This is the target, an HK97 gp10 family phage protein from Enterococcus (possibly one domain of it): MKVSLGYKGVDELLKHLEEAVTLRDVQMVVKTNGAELTKRMQEKARFNGHWEGDVFVHPTGFTRRSIRMWLLEGGFVAQVGPQSDYSPYLEYGTRFMSAQPFVGPAFNVQKAIFMKDMQRLFK
This is the starting binder, a nanobody: QVQLQESGGGLVQAGGSLRLSCAVSGSISSNALMGWYRQAPGKQREFVASIVNPSLILYRDSVKGRFTISRDNAKNTVYLQMNSLKPEDTAVYYCNANDIVAAIDAGFYYYWGQGTQVTVSS

Structure prediction before any mutation:
């Protein structure tokens, strides 16, 4: 599961746009929002243990610690997400485990902030 | 989803003008970067012009002063007014849209039209 914020393909225009201060501001908004999302997602990644058959699986903090941010496309894209294969089961639950969402709730808050920040840049 | 349809291409004599239109079907934000690219036979596709709004407009140097990009959000259409056309402007012109992405496990909102032929004769 990965959240993506930004624009693909804009870094190719930088050679023609070195005077375009607004594009560097876009890179800053993307980076800042990605960092905020990373922190928010980590704070929400507080899980309880659960049962898998007759085995109790304790929370290890591995999913929380696996949350990473990447800046891609010359800094015009931030991707944020856990690197654990177990993350979708935590987010959506299973037949035997209640959902403990952390990606969706963090994203919903940050999406509103990101879109407002971008609107402010282009007004 | 989002589809881009170019129109307005054709054959014109050097020094003439054409206006290209790119109609956007579907939902695209006012923050999308809309642009025009062109590709002549046997050449790589090259950037022509891009717009978000009147305060962010970008041109390839070789078309600056001759071409004007504009965007009408009410009509969901992007225009390229091409004046003082030269034979080297002959190409297929493609509309491109690069909408802002804020999504979980989604691809990017990066769309291309089918292209419209512009031919400038001597």
């Amino acid at each position: 599961m990965k959240v993506s914020l930004g624009y693909k393909g804009v870094d190719e225009l930088l050679k023609h746009l070195e005077e375009a201060v607004t594009l560097r501001d876009v890179q800053m908004v993307v980076k800042t929002n990605g960092a905020e999302l990373t922190k928010r997602m980590q704070e929400k990644a507080r899980f309880n243990g659960h049962w898998e058959g007759d085995v109790f699986v304790h929370p290890t903090g591995f999913t929380r610690r696996s949350i990473r941010m990447w800046l891609l496309e010359g800094g015009f894209v931030a991707q944020v997400g856990p690197q654990s294969d177990y993350s979708p089961y935590l987010e959506y639950g299973t037949r035997f485990m209640s959902a403990q969402p952390f990606v969706g709730p963090a994203f919903n808050v940050q999406k509103a902030i990101f879109m407002k920040d971008m609107q402010r840049l282009f007004k | 989803q989002v589809q881009l349809q170019e129109s307005g291409g054709g054959l014109v004599q050097a020094g003439g003008s054409l206006r290209l239109s790119c109609a956007v079907s579907g939902s695209i934000s006012s923050n999308a970067l809309m642009g025009w690219y062109r590709q002549a036979p046997g050449k790589q596709r090259e950037f022509v012009a891009s717009i978000v709004n009147p305060s962010l407009i970008l041109y390839r140097d070789s078309v600056k002063g001759r071409f004007t990009i504009s965007r009408d959000n009410a009509k969901n259409t992007v225009y390229l007014q091409m004046n003082s056309l030269k034979p080297e402007d002959t190409a297929v012109y493609y509309c491109n849209a690069n909408d802002i992405v804020a999504a979980i496990d989604a691809g990017f909102y990066y769309y291309w039209g089918q292209g419209t032929q512009v031919t400038v004769s001597s």

Residues were numbered sequentially along each chain, not by an antibody scheme. Structures and outcomes alike were computed, not measured in a laboratory.

The site on the target combined three surfaces. Helices supplied a largely greasy face, including V10, L13, L23, F107, F114, M115, M118 and F122. Strand residues S4 and G6 offered backbone for pairing, and the loops brought K2, Y7, K8 and L17. On the starting binder, CDR1 placed L33 against the target's V10, while CDR2 set L56 on T22 and F122 and L58 on L17. CDR3 did the most: I100 sat among Y7, F114, M115 and M118, I104 met V103 and F107, and the backbones of V101 and A103 bonded to those of G6 and S4.

The first variant, I100V + A103G + D105L, scored far below the starting design, which remained the running best. In that design, the binder's I100 filled a greasy patch, A103 paired with the target's S4 through its backbone, and D105 bonded to K2 through both backbone and side chain. The model gave no trustworthy placement for the variant, so its new contacts can't be read. One possible factor is that leucine at 105 can't hydrogen-bond through its side chain as aspartate does, but the three mutations were not separated.

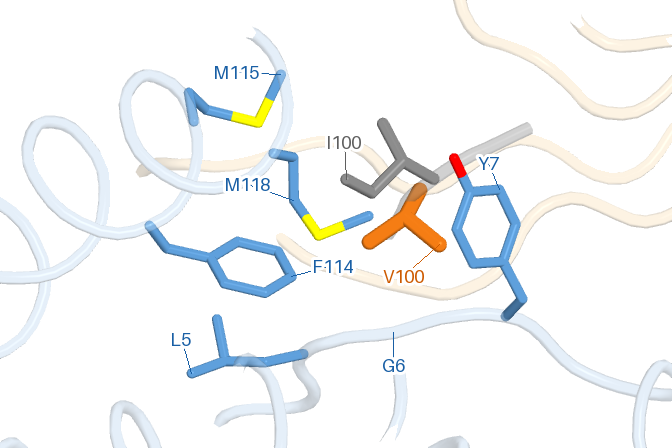
I100V near the target's Y7, F114, M115 and M118, with the old side chain in gray, the new one in orange and target residues in blue. Only one of the repeated predictions is pictured each time, with dashes for its possible hydrogen bonds; some don't hold up in repeat predictions, and the text doesn't count them.

Next came L56W + D99E + A102G, also made on the starting design. Computed binding went down sharply, and the variant was dropped. Before the change, the binder's L56 lay on the target's T22 and F122, A102 touched K111 and F114, and D99 only grazed G6 and Y7. The complex was again predicted without confidence. Glycine at 102 removed a small nonpolar side chain, which may have contributed, though the trial can't say which mutation mattered.

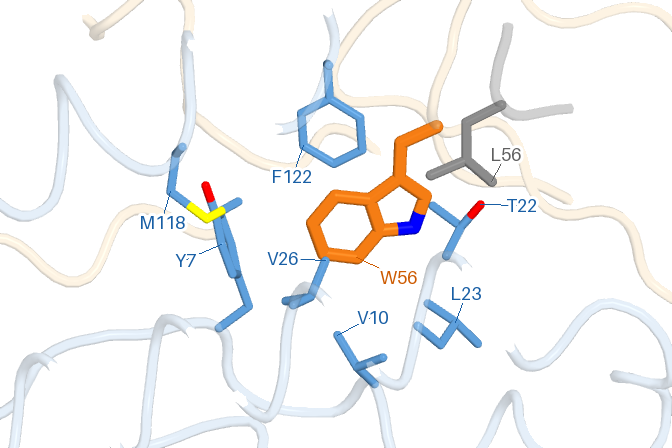
L56W with the target's T22, L23 and F122.

I104G was tried alone on the same design and was predicted to weaken binding greatly. The binder's I104 had rested on the target's V103 and F107, two nonpolar helix residues. With glycine there, no reliable docked arrangement emerged. Since nothing else changed, the drop belongs to this mutation, and the likely reason is the loss of a greasy side chain.

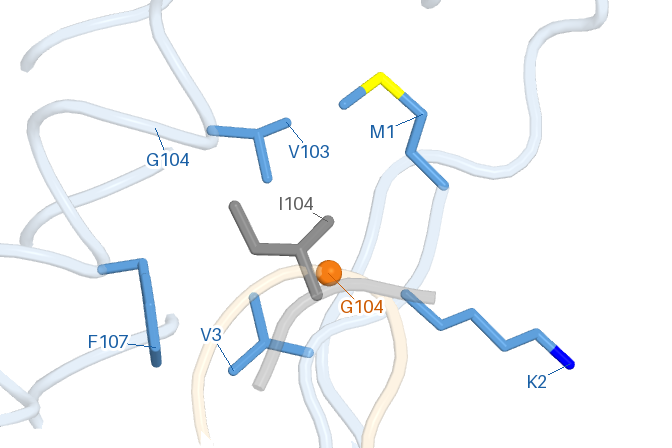
I104G, modelled onto the earlier pose, with the target's V103 and F107.

The variant L56Y + Y110D scored above the starting design and became the running best. The binder's Y56 kept L56's contacts with the target's T22 and F122, and its side chain added a hydrogen bond to the backbone of T22. At 110, a tyrosine that had leaned on K8 gave way to an aspartate that came only lightly near K8 and G9. Tyrosine probably suited position 56 because it is both aromatic and able to hydrogen-bond, but the two mutations share the credit.

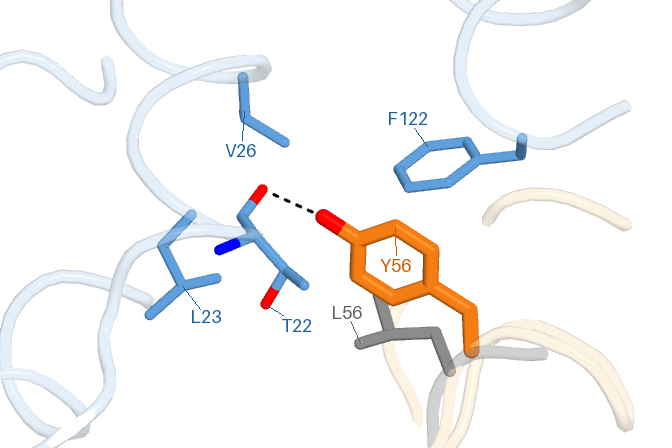
L56Y with the target's T22 and F122.

On this new background, V101Y + I104F was computed to be strongly unfavorable, and the running best stood. There, the binder's V101 packed on the target's S4 and paired with G6 through its backbone, while I104 lay against F107. No dependable pose was found for the variant. Both replacements were much bulkier aromatics, which may not have fit, but neither was tested alone.

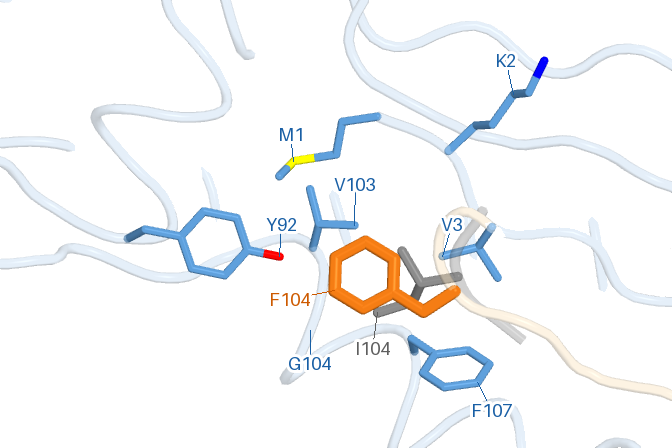
I104F with the target's V3, V103 and F107.

A103M + A106Q + D110T scored far below the running best and was not kept. This time the pose could be read. The backbone bond from binder residue 103 to the target's S4 survived, and T110 gained a side-chain hydrogen bond to the backbone of K8. Against that, N98 lost its own bond to the K8 backbone, A102 left F114, and F108 left K8. The long methionine may have disturbed a loop that had held a small alanine, though the contacts don't settle which mutation was responsible.

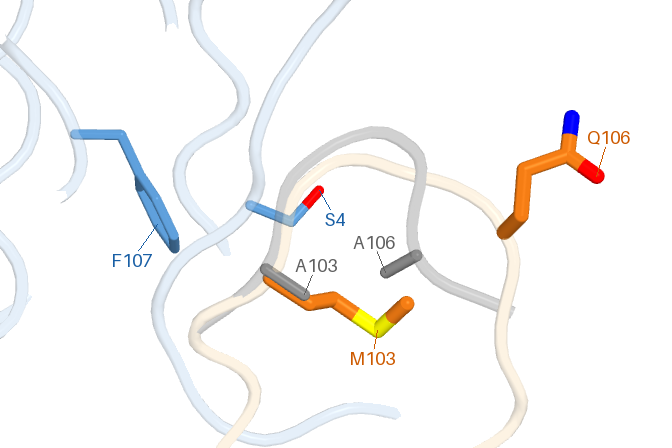
A103M and A106Q with the target's S4 and F107.

I104G + D105E was predicted to weaken binding severely, leaving the running best unchanged. The binder's I104 had covered the target's F107, and D105 had bonded to K2 through its backbone and its side chain. The variant had no pose worth interpreting. Losing the greasy side chain at 104 fits the earlier result for I104G alone. Glutamate kept the negative charge at 105 but was longer, and its own effect remains unknown.

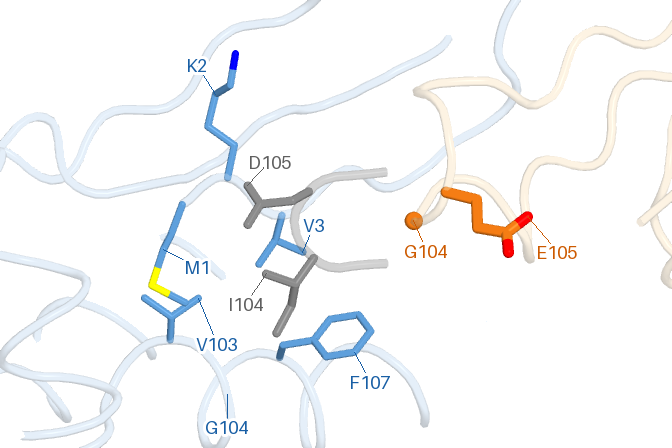
I104G and D105E, modelled onto the earlier pose, with the target's K2 and F107.

With N31L + N98K + A102I, computed binding again fell a long way, and the variant was set aside. In the running best, the binder's N31 bonded to the target's Y7 through its backbone and packed on F122. N98 reached the backbone of K8 with its side chain and also touched V10, while A102 sat on K111 and F114. None of this could be traced in the variant, whose pose was unreliable. N98K put a positive charge near the target's positive K8, so repulsion is a plausible part of the problem.

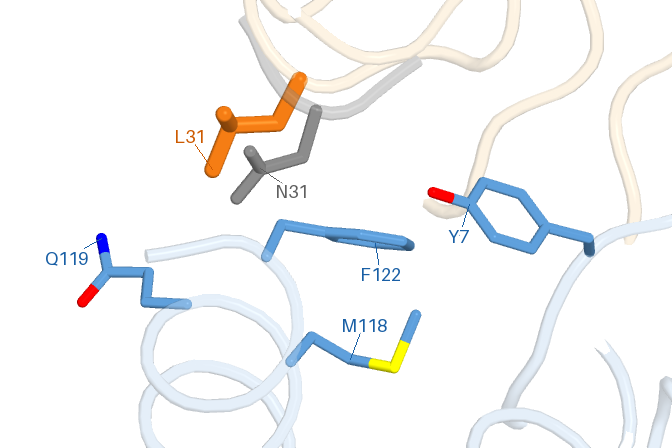
N31L, modelled onto the earlier pose, with the target's Y7 and F122.

L33F, a single mutation in CDR1, scored above the running best and replaced it. The binder's L33 had packed on the target's Y7 and V10. F33 kept both and extended to L23 and F122. Elsewhere, R60 gained a hydrogen bond to H16 and N98 reached G9, while F47 lost L17. The larger aromatic side chain probably covered more of this greasy surface, and here the gain can be assigned to one mutation.

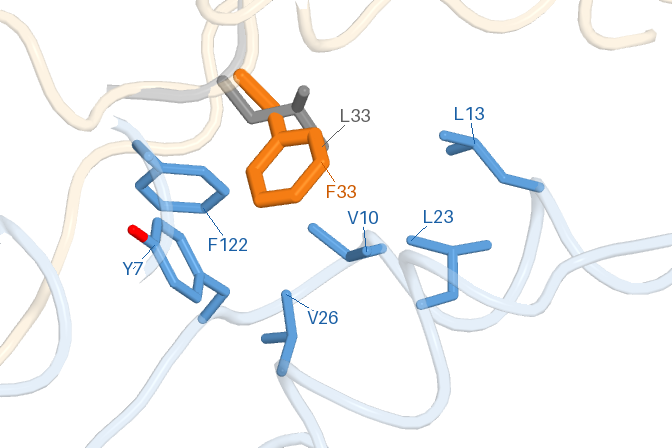
L33F with the target's Y7, V10, L23 and F122.

L58Y + V101I + F108M, built on that design, was computed to be favorable and became the running best in turn. The binder's Y58 held the target's L13, L17 and L23 and added a hydrogen bond to T22. I101 kept S4 and the backbone pairing with G6, and spread onto G6, Y7 and K8. M108 retained its predecessor's contacts with S4, K8 and V77. Y56 now bonded to the backbone of L121. Tyrosine's mix of greasy ring and polar hydroxyl matched the surroundings of position 58, but the improvement belongs to the set.

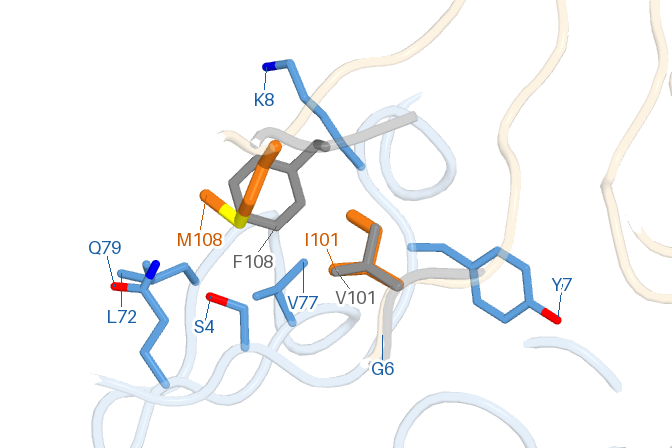
V101I and F108M with the target's S4, G6, Y7, K8 and V77.

The variant I100N + I104T scored far below the running best, which was retained. Both isoleucines had occupied nonpolar ground: the binder's I100 among the target's Y7, F114, M115 and M118, and I104 against V103 and F107. The model could not place the variant confidently. Swapping greasy side chains for polar ones probably cost hydrophobic packing, though the two positions were not separated.

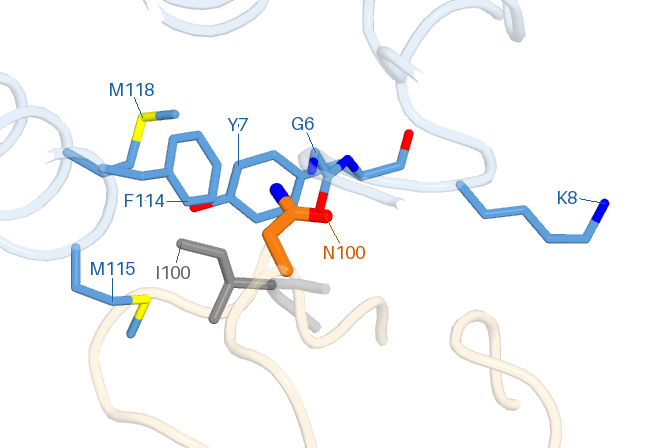
I100N, modelled onto the earlier pose, with the target's Y7, F114, M115 and M118.

Y56T + I100N was likewise predicted to weaken binding by a large margin and was not carried forward. The binder's Y56 had packed on the target's T22 and F122 and bonded to the backbone of L121, while I100 filled its greasy patch. The variant offered no pose to trust. Threonine lacks tyrosine's ring, and asparagine is more polar than isoleucine, so either mutation could have hurt.

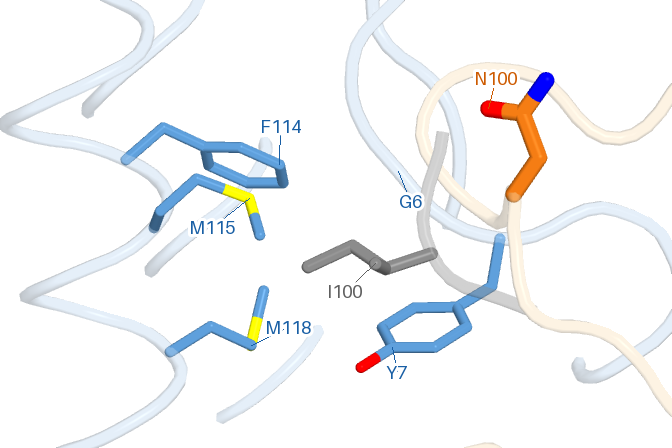
I100N from the pair Y56T + I100N, modelled onto the earlier pose, with the target's Y7, F114, M115 and M118.

V52Y + Y58H scored below the running best, a plain rather than a drastic loss, and the earlier design stayed. The binder's Y52 kept the target's F122 and added Q119, and S30 and N31 formed new hydrogen bonds to Q119 and the backbone of M115. But H58 held only L17, giving up L13, L23 and the bond to T22, and F33 lost L23. Histidine, smaller and more polar than tyrosine, may have covered the greasy surface less well, though V52Y changed too.

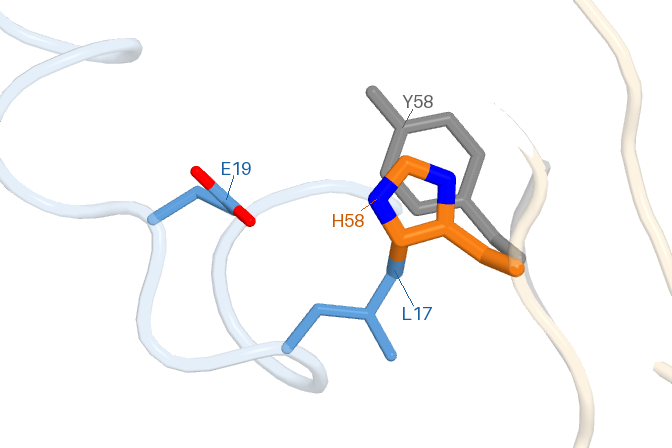
Y58H with the target's L17 and E19.

Y58N, tested alone, sent computed binding far down and was rejected. The binder's N58 touched the target's L17 but lost L13, L23 and the hydrogen bond to T22, and D110 no longer packed on K8. Asparagine has no aromatic ring, which likely explains much of the lost packing. This drop can be charged to position 58.

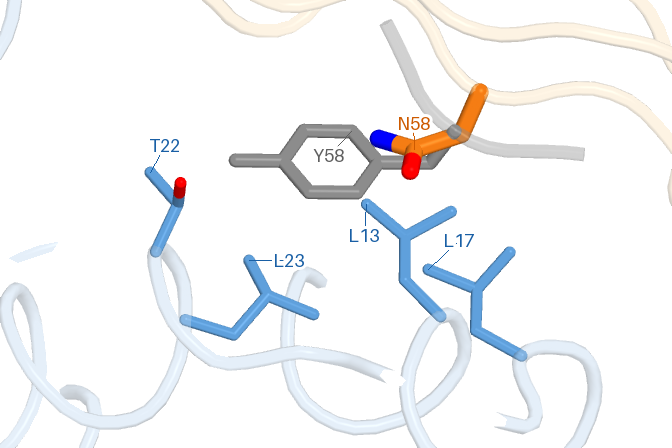
Y58N with the target's L13, L17, T22 and L23.

For I101Y + I104W, the score was far below the running best, which did not change. The binder's Y101 kept its neighbors and backbone pairing and even gained the target's V77. W104 stayed on V103 but swapped F107 for M1, V3 and G104. N98 lost G9, A102 lost F114 and M108 lost V77. The bulk of tryptophan may have been poorly accommodated, yet the contacts alone don't fully explain so large a drop.

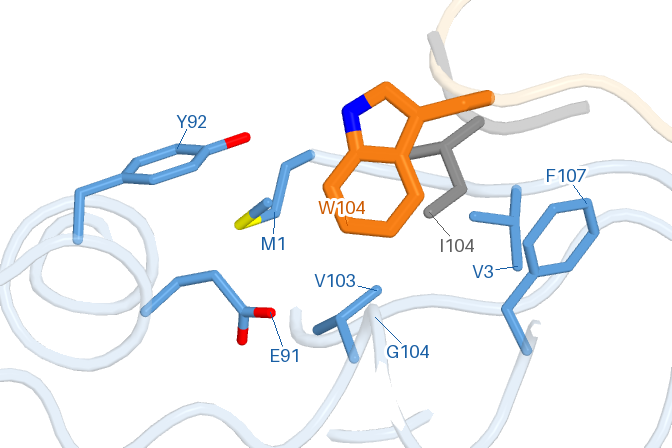
I104W with the target's M1, V3, V103, G104 and F107.

Y56H + Y59F + I100V was computed to be highly unfavorable, so the running best held. In it, the binder's Y56 covered the target's T22 and F122, I100 packed on Y7, F114, M115 and M118, and Y59 merely skirted L17. No convincing pose was returned. Histidine is smaller and more polar than tyrosine, a possible handicap at 56, but the three effects can't be untangled.

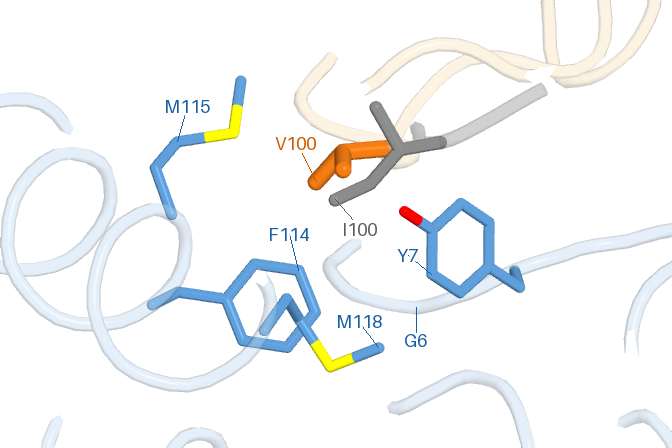
I100V with the target's Y7, F114, M115 and M118.

The overall best was therefore the design that gained L58Y + V101I + F108M, on top of L56Y + Y110D and L33F. It was predicted to bind far better than the start, with a confident interface: QVQLQESGGGLVQAGGSLRLSCAVSGSISSNAFMGWYRQAPGKQREFVASIVNPSYIYYRDSVKGRFTISRDNAKNTVYLQMNSLKPEDTAVYYCNANDIIAAIDAGMYDYWGQGTQVTVSS

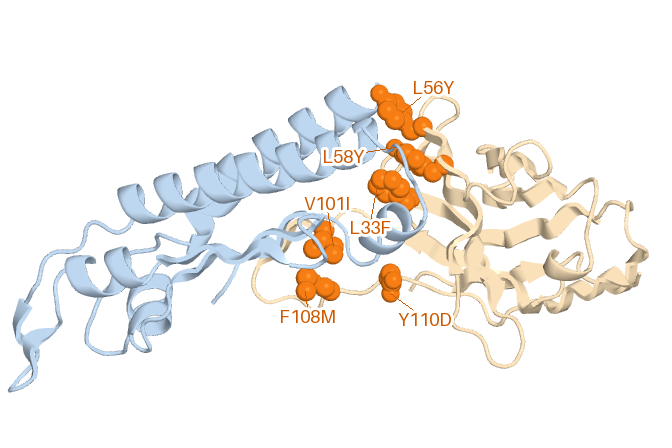
The whole complex, with the target in pale blue, the binder in pale orange and the side chains that differ from the start as orange spheres.

What did this target want from a binder? The predictions favored a greasy, aromatic surface from CDR1 and CDR2. F33 was the clearest gain, facing the target's V10, L13, L23 and F122. Tyrosine served at 58, where asparagine alone did great harm and histidine, in a pair, also fell short. Tyrosine at 56 arrived in a winning pair, while tryptophan, threonine and histidine there all appeared in losing sets.

In CDR3, I104 was best left alone: glycine failed by itself, and phenylalanine, threonine and tryptophan failed in company. Isoleucine also looked right at 100, although valine and asparagine were only tried with other changes. At 101, isoleucine came with a gain and tyrosine with losses, again never alone.

The predictions also favored keeping the loop's polar anchors: N98 to the backbone of K8, the backbones of 101 and 103 to G6 and S4, and D105 to K2. Changes at 98, 103 and 105 all came in losing combinations, so caution there is sensible rather than proven. Near K8, an aspartate at 110 was compatible with improvement, while added positive charge is best avoided. Above all, the predictions advise against polar or missing side chains where the target is greasy, and against large aromatics at 101 and 104.